Tuning an antibody against a cyanobacterial lysozyme inhibitor domain

A lone glutamate lies among the glutamines, serines and leucines of one strand-rich surface of the target, a C-type lysozyme inhibitor domain-containing protein from Cyanophyceae. An antibody Fv was modelled against this surface and its bordering loops, and substitutions were tried step by step on the best design so far, the incumbent. The structures and all effects on binding came from computation, not from experiment.

Target sequence: MKLLSKQSTVLLGLTTCVLAHLPLPASADSTASLLLSLKCQSDYTVNVWRRYASGELLYRATGPLGNLRLGNGTRENTGAAEVYKFKNDNYVYQVLGGRGDHRQQGTLEVFKNGRSLLSQACGQEG

Starting antibody: VH: EVQLQESGPSLVKPSQTLSLTCSVTGDSVGDIEWSWIRKFPGNKLEYMGYIGLTGKTSYHPSLKSRISITRDTSKNQYYLQLNSVTTEDTATYYCASKSLDVWGAGTTVTVSS VL: DIVLTQSPATLSVTPGDSVSLSCRASQSITFPLHWYQQKSHESPRLLIKYASIPMSGIPSRFSGSGSGTDFTLSINSVETEDFGMYFCQQTAGRFSTFGGGTKLEIK

Backbone model:
Amino acid sequence: MKLLSKQSTVLLGLTTCVLAHLPLPASADSTASLLLSLKCQSDYTVNVWRRYASGELLYRATGPLGNLRLGNGTRENTGAAEVYKFKNDNYVYQVLGGRGDHRQQGTLEVFKNGRSLLSQACGQEG
Amino acid sequence: EVQLQESGPSLVKPSQTLSLTCSVTGDSVGDIEWSWIRKFPGNKLEYMGYIGLTGKTSYHPSLKSRISITRDTSKNQYYLQLNSVTTEDTATYYCASKSLDVWGAGTTVTVSS
Amino acid sequence: DIVLTQSPATLSVTPGDSVSLSCRASQSITFPLHWYQQKSHESPRLLIKYASIPMSGIPSRFSGSGSGTDFTLSINSVETEDFGMYFCQQTAGRFSTFGGGTKLEIK
Repeated sequence: MKLLSKQSTVLLGLTTCVLAHLPLPASADSTASLLLSLKCQSDYTVNVWRRYASGELLYRATGPLGNLRLGNGTRENTGAAEVYKFKNDNYVYQVLGGRGDHRQQGTLEVFKNGRSLLSQACGQEG
Repeated sequence: EVQLQESGPSLVKPSQTLSLTCSVTGDSVGDIEWSWIRKFPGNKLEYMGYIGLTGKTSYHPSLKSRISITRDTSKNQYYLQLNSVTTEDTATYYCASKSLDVWGAGTTVTVSS
Repeated sequence: DIVLTQSPATLSVTPGDSVSLSCRASQSITFPLHWYQQKSHESPRLLIKYASIPMSGIPSRFSGSGSGTDFTLSINSVETEDFGMYFCQQTAGRFSTFGGGTKLEIK
């Protein structure tokens, strides 16, 4: 299996979204199950995947400022929400999903050095 | 660290346009979503609207015909414009990040003849 | 719009008491319910995000709970600096709204 990689770097911030490295010949989506699919304000979309083999959490977002792909996410449950966090240098991409009958609601929030840059209400795509 | 400072008139006559400026330091105004909030006499808070990273805005339905939120990256400022004010627009006006984790000190505007 | 009803309107307590402030939503929301403190002559201060996540630097005596329509801010052992107004805010609906506030005052 040959590695396919792009020279694109994962850059910081939503105003400078960049392409992440593409995975090996099999795409991340073919090796993972979809946990959460949100359509957010301002035409952002956010998908969270879990890789079958490793359990790795994956962040896949598209938006008006570009696409972003991250891995190595964490998950925690706050009682009210599932919280997924994806770190990239000094940025944190946080995706919250509802629980039970409220899984159609979500939130995307992005932090730089702990400061909230944006907060987007989201609905689950059906 | 991000700091916000409101500026503008403290008194505006009915039917005029209220114009407020929020000066931003510590980050670029283009890199954060920004909002305007007001607090009426009697401690009622109203989320007036916000401007997103692309420049798109979202406004409270009751204000949509009268409100404009804009920004100027060269001055590192964003603005509130509220047209055709009445005495019911008398309030303390706050600029803040959209997530409301950073607030200005607030500026009191009285609408009176 | 989603209406948030806070109760009680005024809560009179002695320092050291533990208290609960209620915020009820007019329709079910999940987690985007936030709590603010505002003391006299100050700007509001964000305490709790997403029902139960405290902001950095917030004293551990503050906690949030709830989902759906019923949300609670709890203050375990009220201190003299805690007196003031408390507001809830929702960001679940198309347009954000605030509750009417609860005044926490010394008995």

Residues are numbered sequentially along each chain, and antibody residues are marked heavy or light. At the start, the heavy chain lay along the target strand containing L117 and L118. The light chain covered the region around target L96 and reached the glutamate, E109.

The first step, light K49Y/S52A, in the framework and adjoining CDR-L2, was predicted to weaken binding. Light K49 had formed a salt bridge with target E109, whereas the tyrosine hydrogen-bonded to target Q94 and rested against F111. Light position 52 gave up its glancing contact with target T78, and light CDR-L1 lost some contacts as the heavy chain gained others. Losing the charge pair was a plausible cost, but the substitutions were not tested separately.

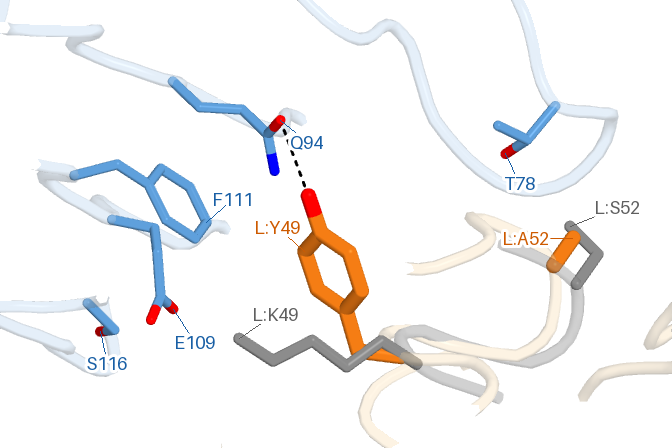
Light K49Y/S52A near target T78, Q94, E109 and F111, with old side chains in gray, new ones in orange and target residues in blue. These views use one predicted model apiece and draw its polar contacts as dashes; a bond that most other predictions lack is treated as absent in the text.

With heavy S99N, in CDR-H3, computed binding went down sharply. The serine had hydrogen-bonded to target S116. The asparagine kept that bond and added one to target E109, but the salt bridge from light K49 disappeared. The larger side chain may have competed with the lysine for the glutamate, so that a new bond came at the expense of a more useful one.

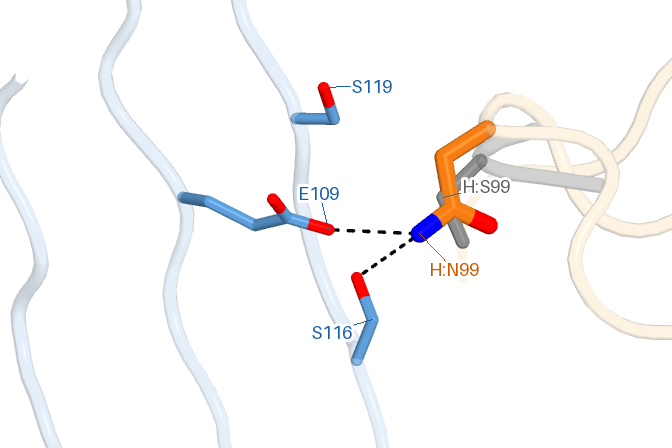
Heavy S99N with target E109, S116 and S119.

Light Y50F, in CDR-L2, left computed binding about the same. The tyrosine had lain against target L96 and T107 and hydrogen-bonded to E109. Phenylalanine could not make that bond, yet its ring touched all of these residues, suggesting that the hydroxyl was dispensable. The incumbent stayed, as it did after any tie.

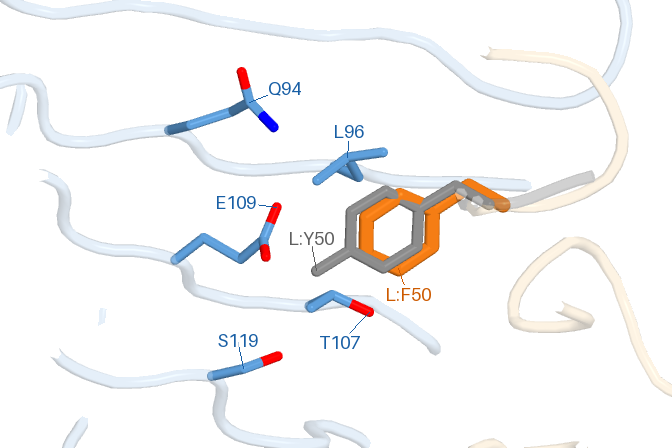
Light Y50F with target L96, T107 and E109.

Heavy L53K, in CDR-H2, was predicted to weaken binding greatly. The leucine had nestled against target L118, while the lysine lay against L65 instead. A salt bridge appearing between heavy K56 and target D43 did not compensate. These target leucines offer a charged amine no partner, which probably explains the poor fit.

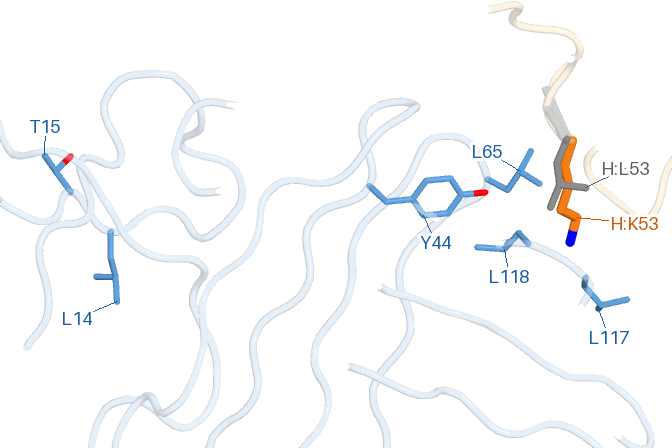
Heavy L53K with target residues including L65, L117 and L118.

After heavy I32G, in CDR-H1, computed binding went down. Isoleucine had pressed against target L117, which glycine hardly reached. The neighbouring heavy E33 also lost its backbone-to-backbone hydrogen bond with L117. The isoleucine thus seemed both to provide hydrophobic contact and to steady the loop against the target strand.

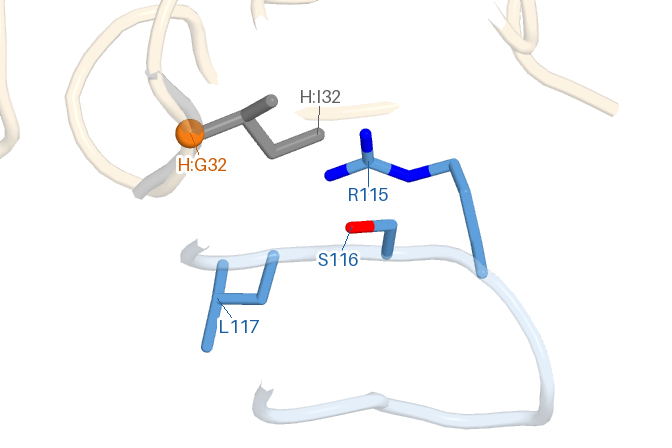
Heavy I32G with target R115, S116 and L117.

Heavy D31F with light T30V, one in each chain's first CDR, brought a steep fall in computed binding. Heavy position 31 only grazed target L117 before and after, so the exposed ring gained little. At light position 30, valine kept the contacts with target H102 and Q105 and the backbone bond to Q105, but lacked the hydroxyl for threonine's side-chain bond. Either substitution could have been responsible.

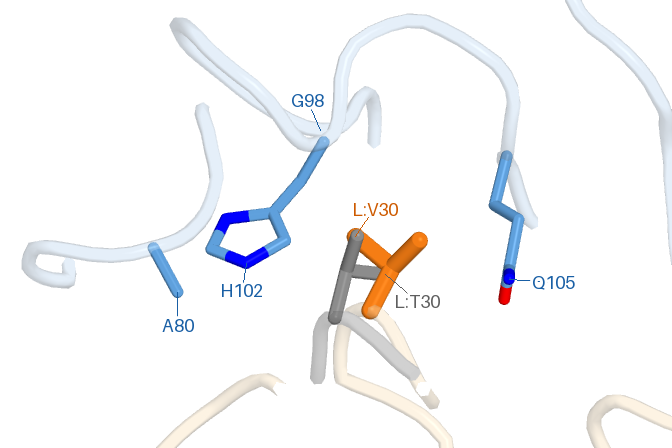
Light T30V with target H102 and Q105.

Light Y50L returned to CDR-L2 and was predicted to weaken binding severely. Leucine still touched target L96 but lost T107 and E109. The light K49 salt bridge and the contact of light I53 with target T78 also vanished. Since phenylalanine had been tolerated, the position appeared to need a broad, flat ring, and hydrophobicity alone was not enough.

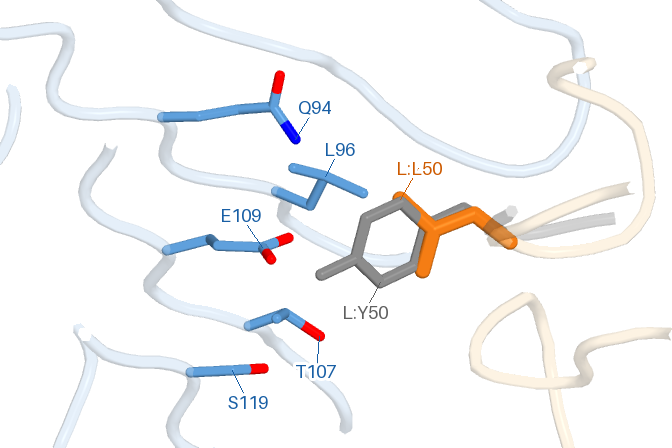
Light Y50L with target L96, T107 and E109.

Light P54R, further along CDR-L2, made no appreciable difference to computed binding. Neither residue held a lasting contact with the target, consistent with a position outside the interface where even a new charge matters little.

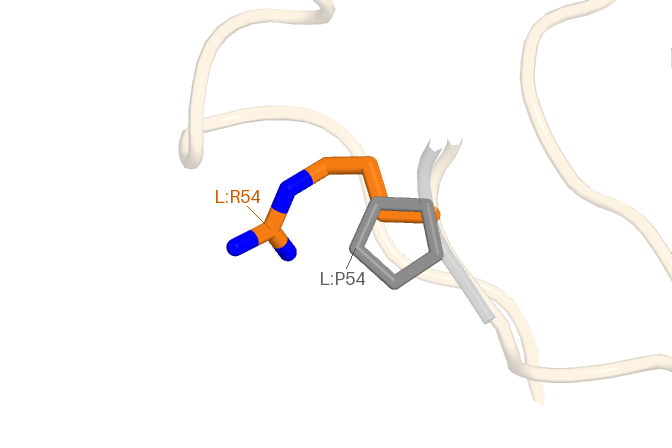
Light P54R, with no target residue near enough to be drawn.

Light S52T, also in CDR-L2, was predicted to strengthen binding. Serine had only brushed target T78, whereas threonine hydrogen-bonded to its backbone. The branched side chain may have held the hydroxyl in a better orientation, although light T30 lost its backbone bond to target Q105. This design became the incumbent.

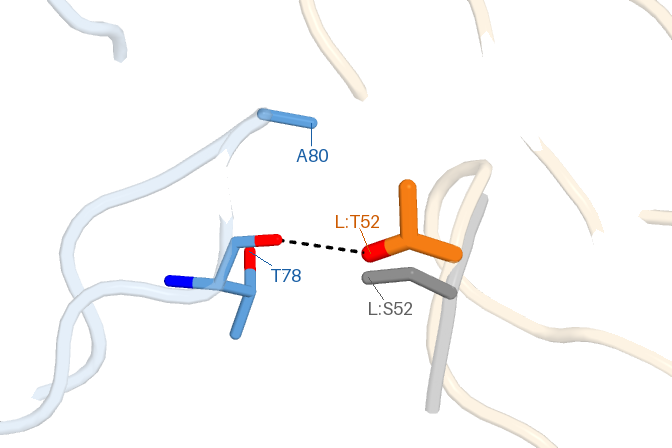
Light S52T with target T78 and A80.

When heavy S99A was made in CDR-H3 of the new incumbent, computed binding held level, and the serine was retained. Alanine gave up the hydrogen bond to target S116 and only skimmed S116 and E109. Together with the asparagine result, this suggested that small size mattered more here than hydrogen bonding.

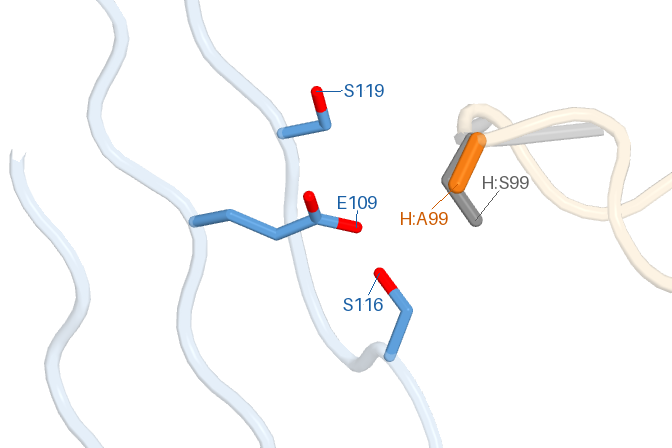
Heavy S99A with target E109, S116 and S119.

Heavy I32V/E33H, in CDR-H1, lowered computed binding. Valine kept the contact with target L117 but not the one isoleucine now made with R115. Histidine preserved most of the glutamate's interactions along the strand, except the hydrogen bond to the backbone of target S119. Heavy L53 and T54 also slipped from target L118 and L65, respectively. The small losses may have added up, though neither substitution could be singled out.

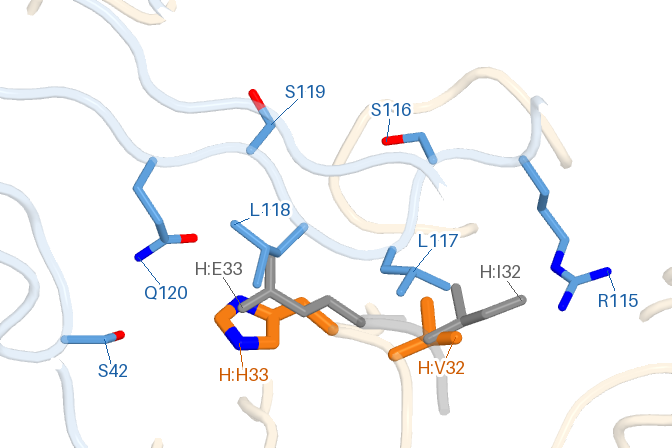
Heavy I32V/E33H with the target strand from R115 to Q120.

For heavy Y50N/L53D, in CDR-H2, the prediction was much weaker binding. The tyrosine had only light contact with target Q41, S42 and Q120 in this incumbent, and asparagine made no stable contact. Aspartate abandoned the leucine's packing against target L65 and L118, and heavy T54 lost L65 as well. This agreed with the lysine result in suggesting that the patch disfavors charge, although the asparagine may have contributed.

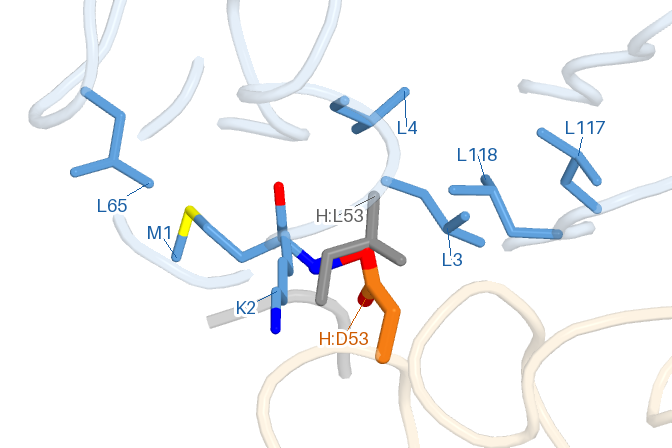
Heavy L53D with target residues including L65, L117 and L118.

With heavy G52D in CDR-H2 and light T30S in CDR-L1, computed binding went up. Glycine had made no consistent contact, but aspartate lay against target S42 and hydrogen-bonded to it. Serine stayed against target H102 and Q105, exchanging the side-chain bond to Q105 for a backbone one. Heavy K98 gained a bond to target Q120 and light F31 a contact with Q105, while heavy I32 lost R115. The credit could not be divided, and both substitutions were carried forward in the new incumbent.

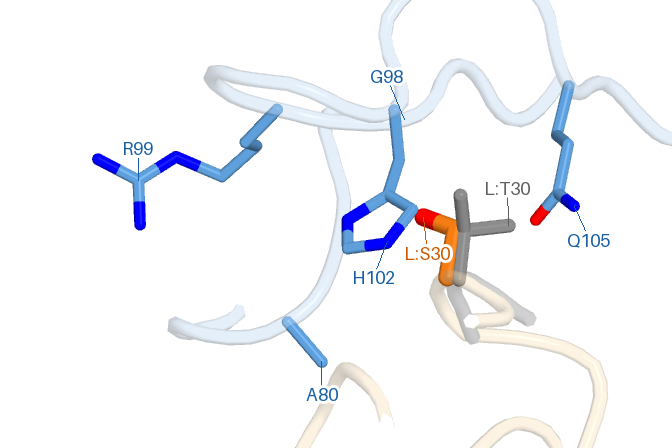
Light T30S with target H102 and Q105.

Light F31K/Y50A, in CDR-L1 and CDR-L2, was predicted to weaken binding drastically. The phenylalanine had spread across target A80, A81, L96 to G98 and Q105 to T107, but lysine retained only the alanines. At light position 50, alanine lost target T107 and E109 and scarcely met L96. Removing both rings probably left this shallow surface uncovered, though their separate shares were unresolved.

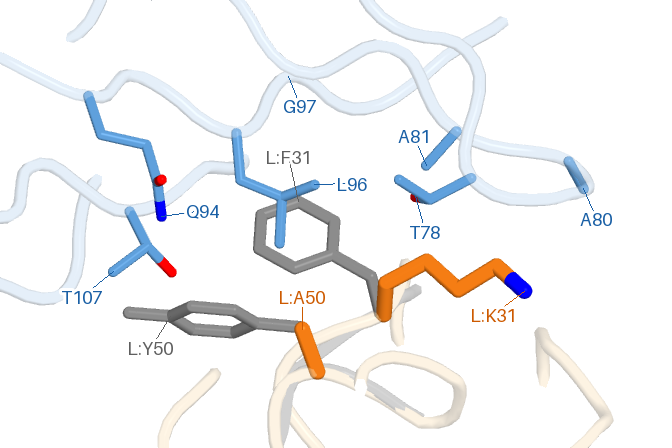
Light F31K/Y50A with target residues including A80, A81, L96 and T107.

Heavy D31L with light I29K, in CDR-H1 and CDR-L1, left computed binding essentially unchanged and was not kept. Heavy position 31 remained marginal to target L117. Light position 29 traded a backbone bond to target H102 for contact with Q105. Light S28 and S30 also lost H102, while light F31, G68 and F71 picked it up, so the gains and losses may have balanced.

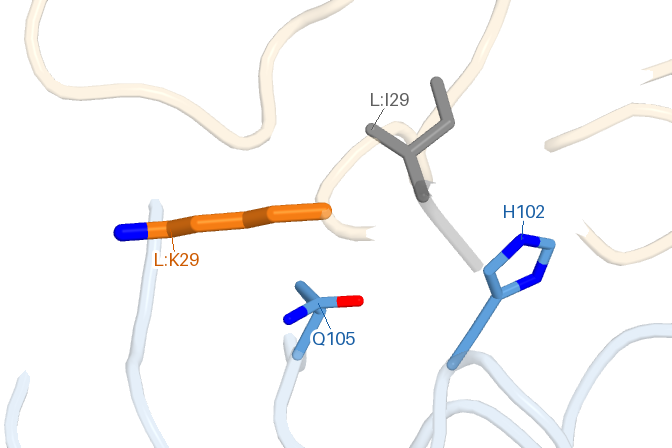
Light I29K with target H102 and Q105.

The best design overall carried heavy G52D and light T30S/S52T. It was predicted to bind much more strongly than the starting antibody, with a confidently modelled interface, although the light T52 bond to target T78 was not among its listed final contacts.

Final antibody: VH: EVQLQESGPSLVKPSQTLSLTCSVTGDSVGDIEWSWIRKFPGNKLEYMGYIDLTGKTSYHPSLKSRISITRDTSKNQYYLQLNSVTTEDTATYYCASKSLDVWGAGTTVTVSS VL: DIVLTQSPATLSVTPGDSVSLSCRASQSISFPLHWYQQKSHESPRLLIKYATIPMSGIPSRFSGSGSGTDFTLSINSVETEDFGMYFCQQTAGRFSTFGGGTKLEIK

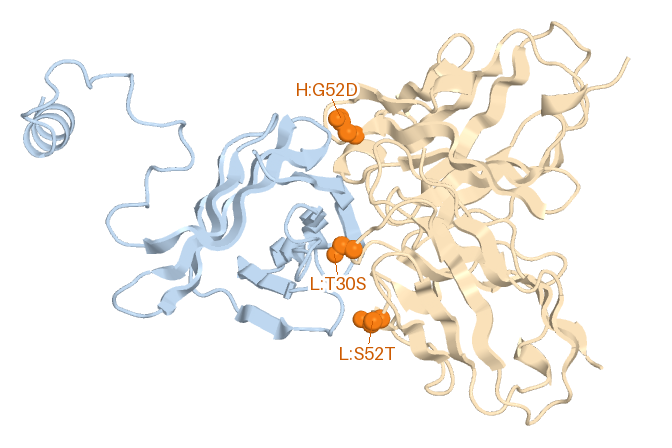
The final complex, with the target in pale blue, the antibody in pale orange and side chains that differ from the start as orange spheres.

On this target, the predictions favored an aromatic ring at light position 50 over target L96 and T107, probably a second at light 31, and a lysine at light 49 paired with E109. They favored hydrophobic side chains at heavy 32 and 53, facing target L117 and the L65 and L118 patch, with heavy E33 and K98 bonded along the same strand. At the margins, they favored threonine at light 52 and, as a pair, aspartate at heavy 52 and serine at light 30. The changes they argued against were removing the rings, placing a charge at heavy 53, putting glycine at heavy 32, and enlarging heavy 99 where it could disturb the salt bridge to target E109.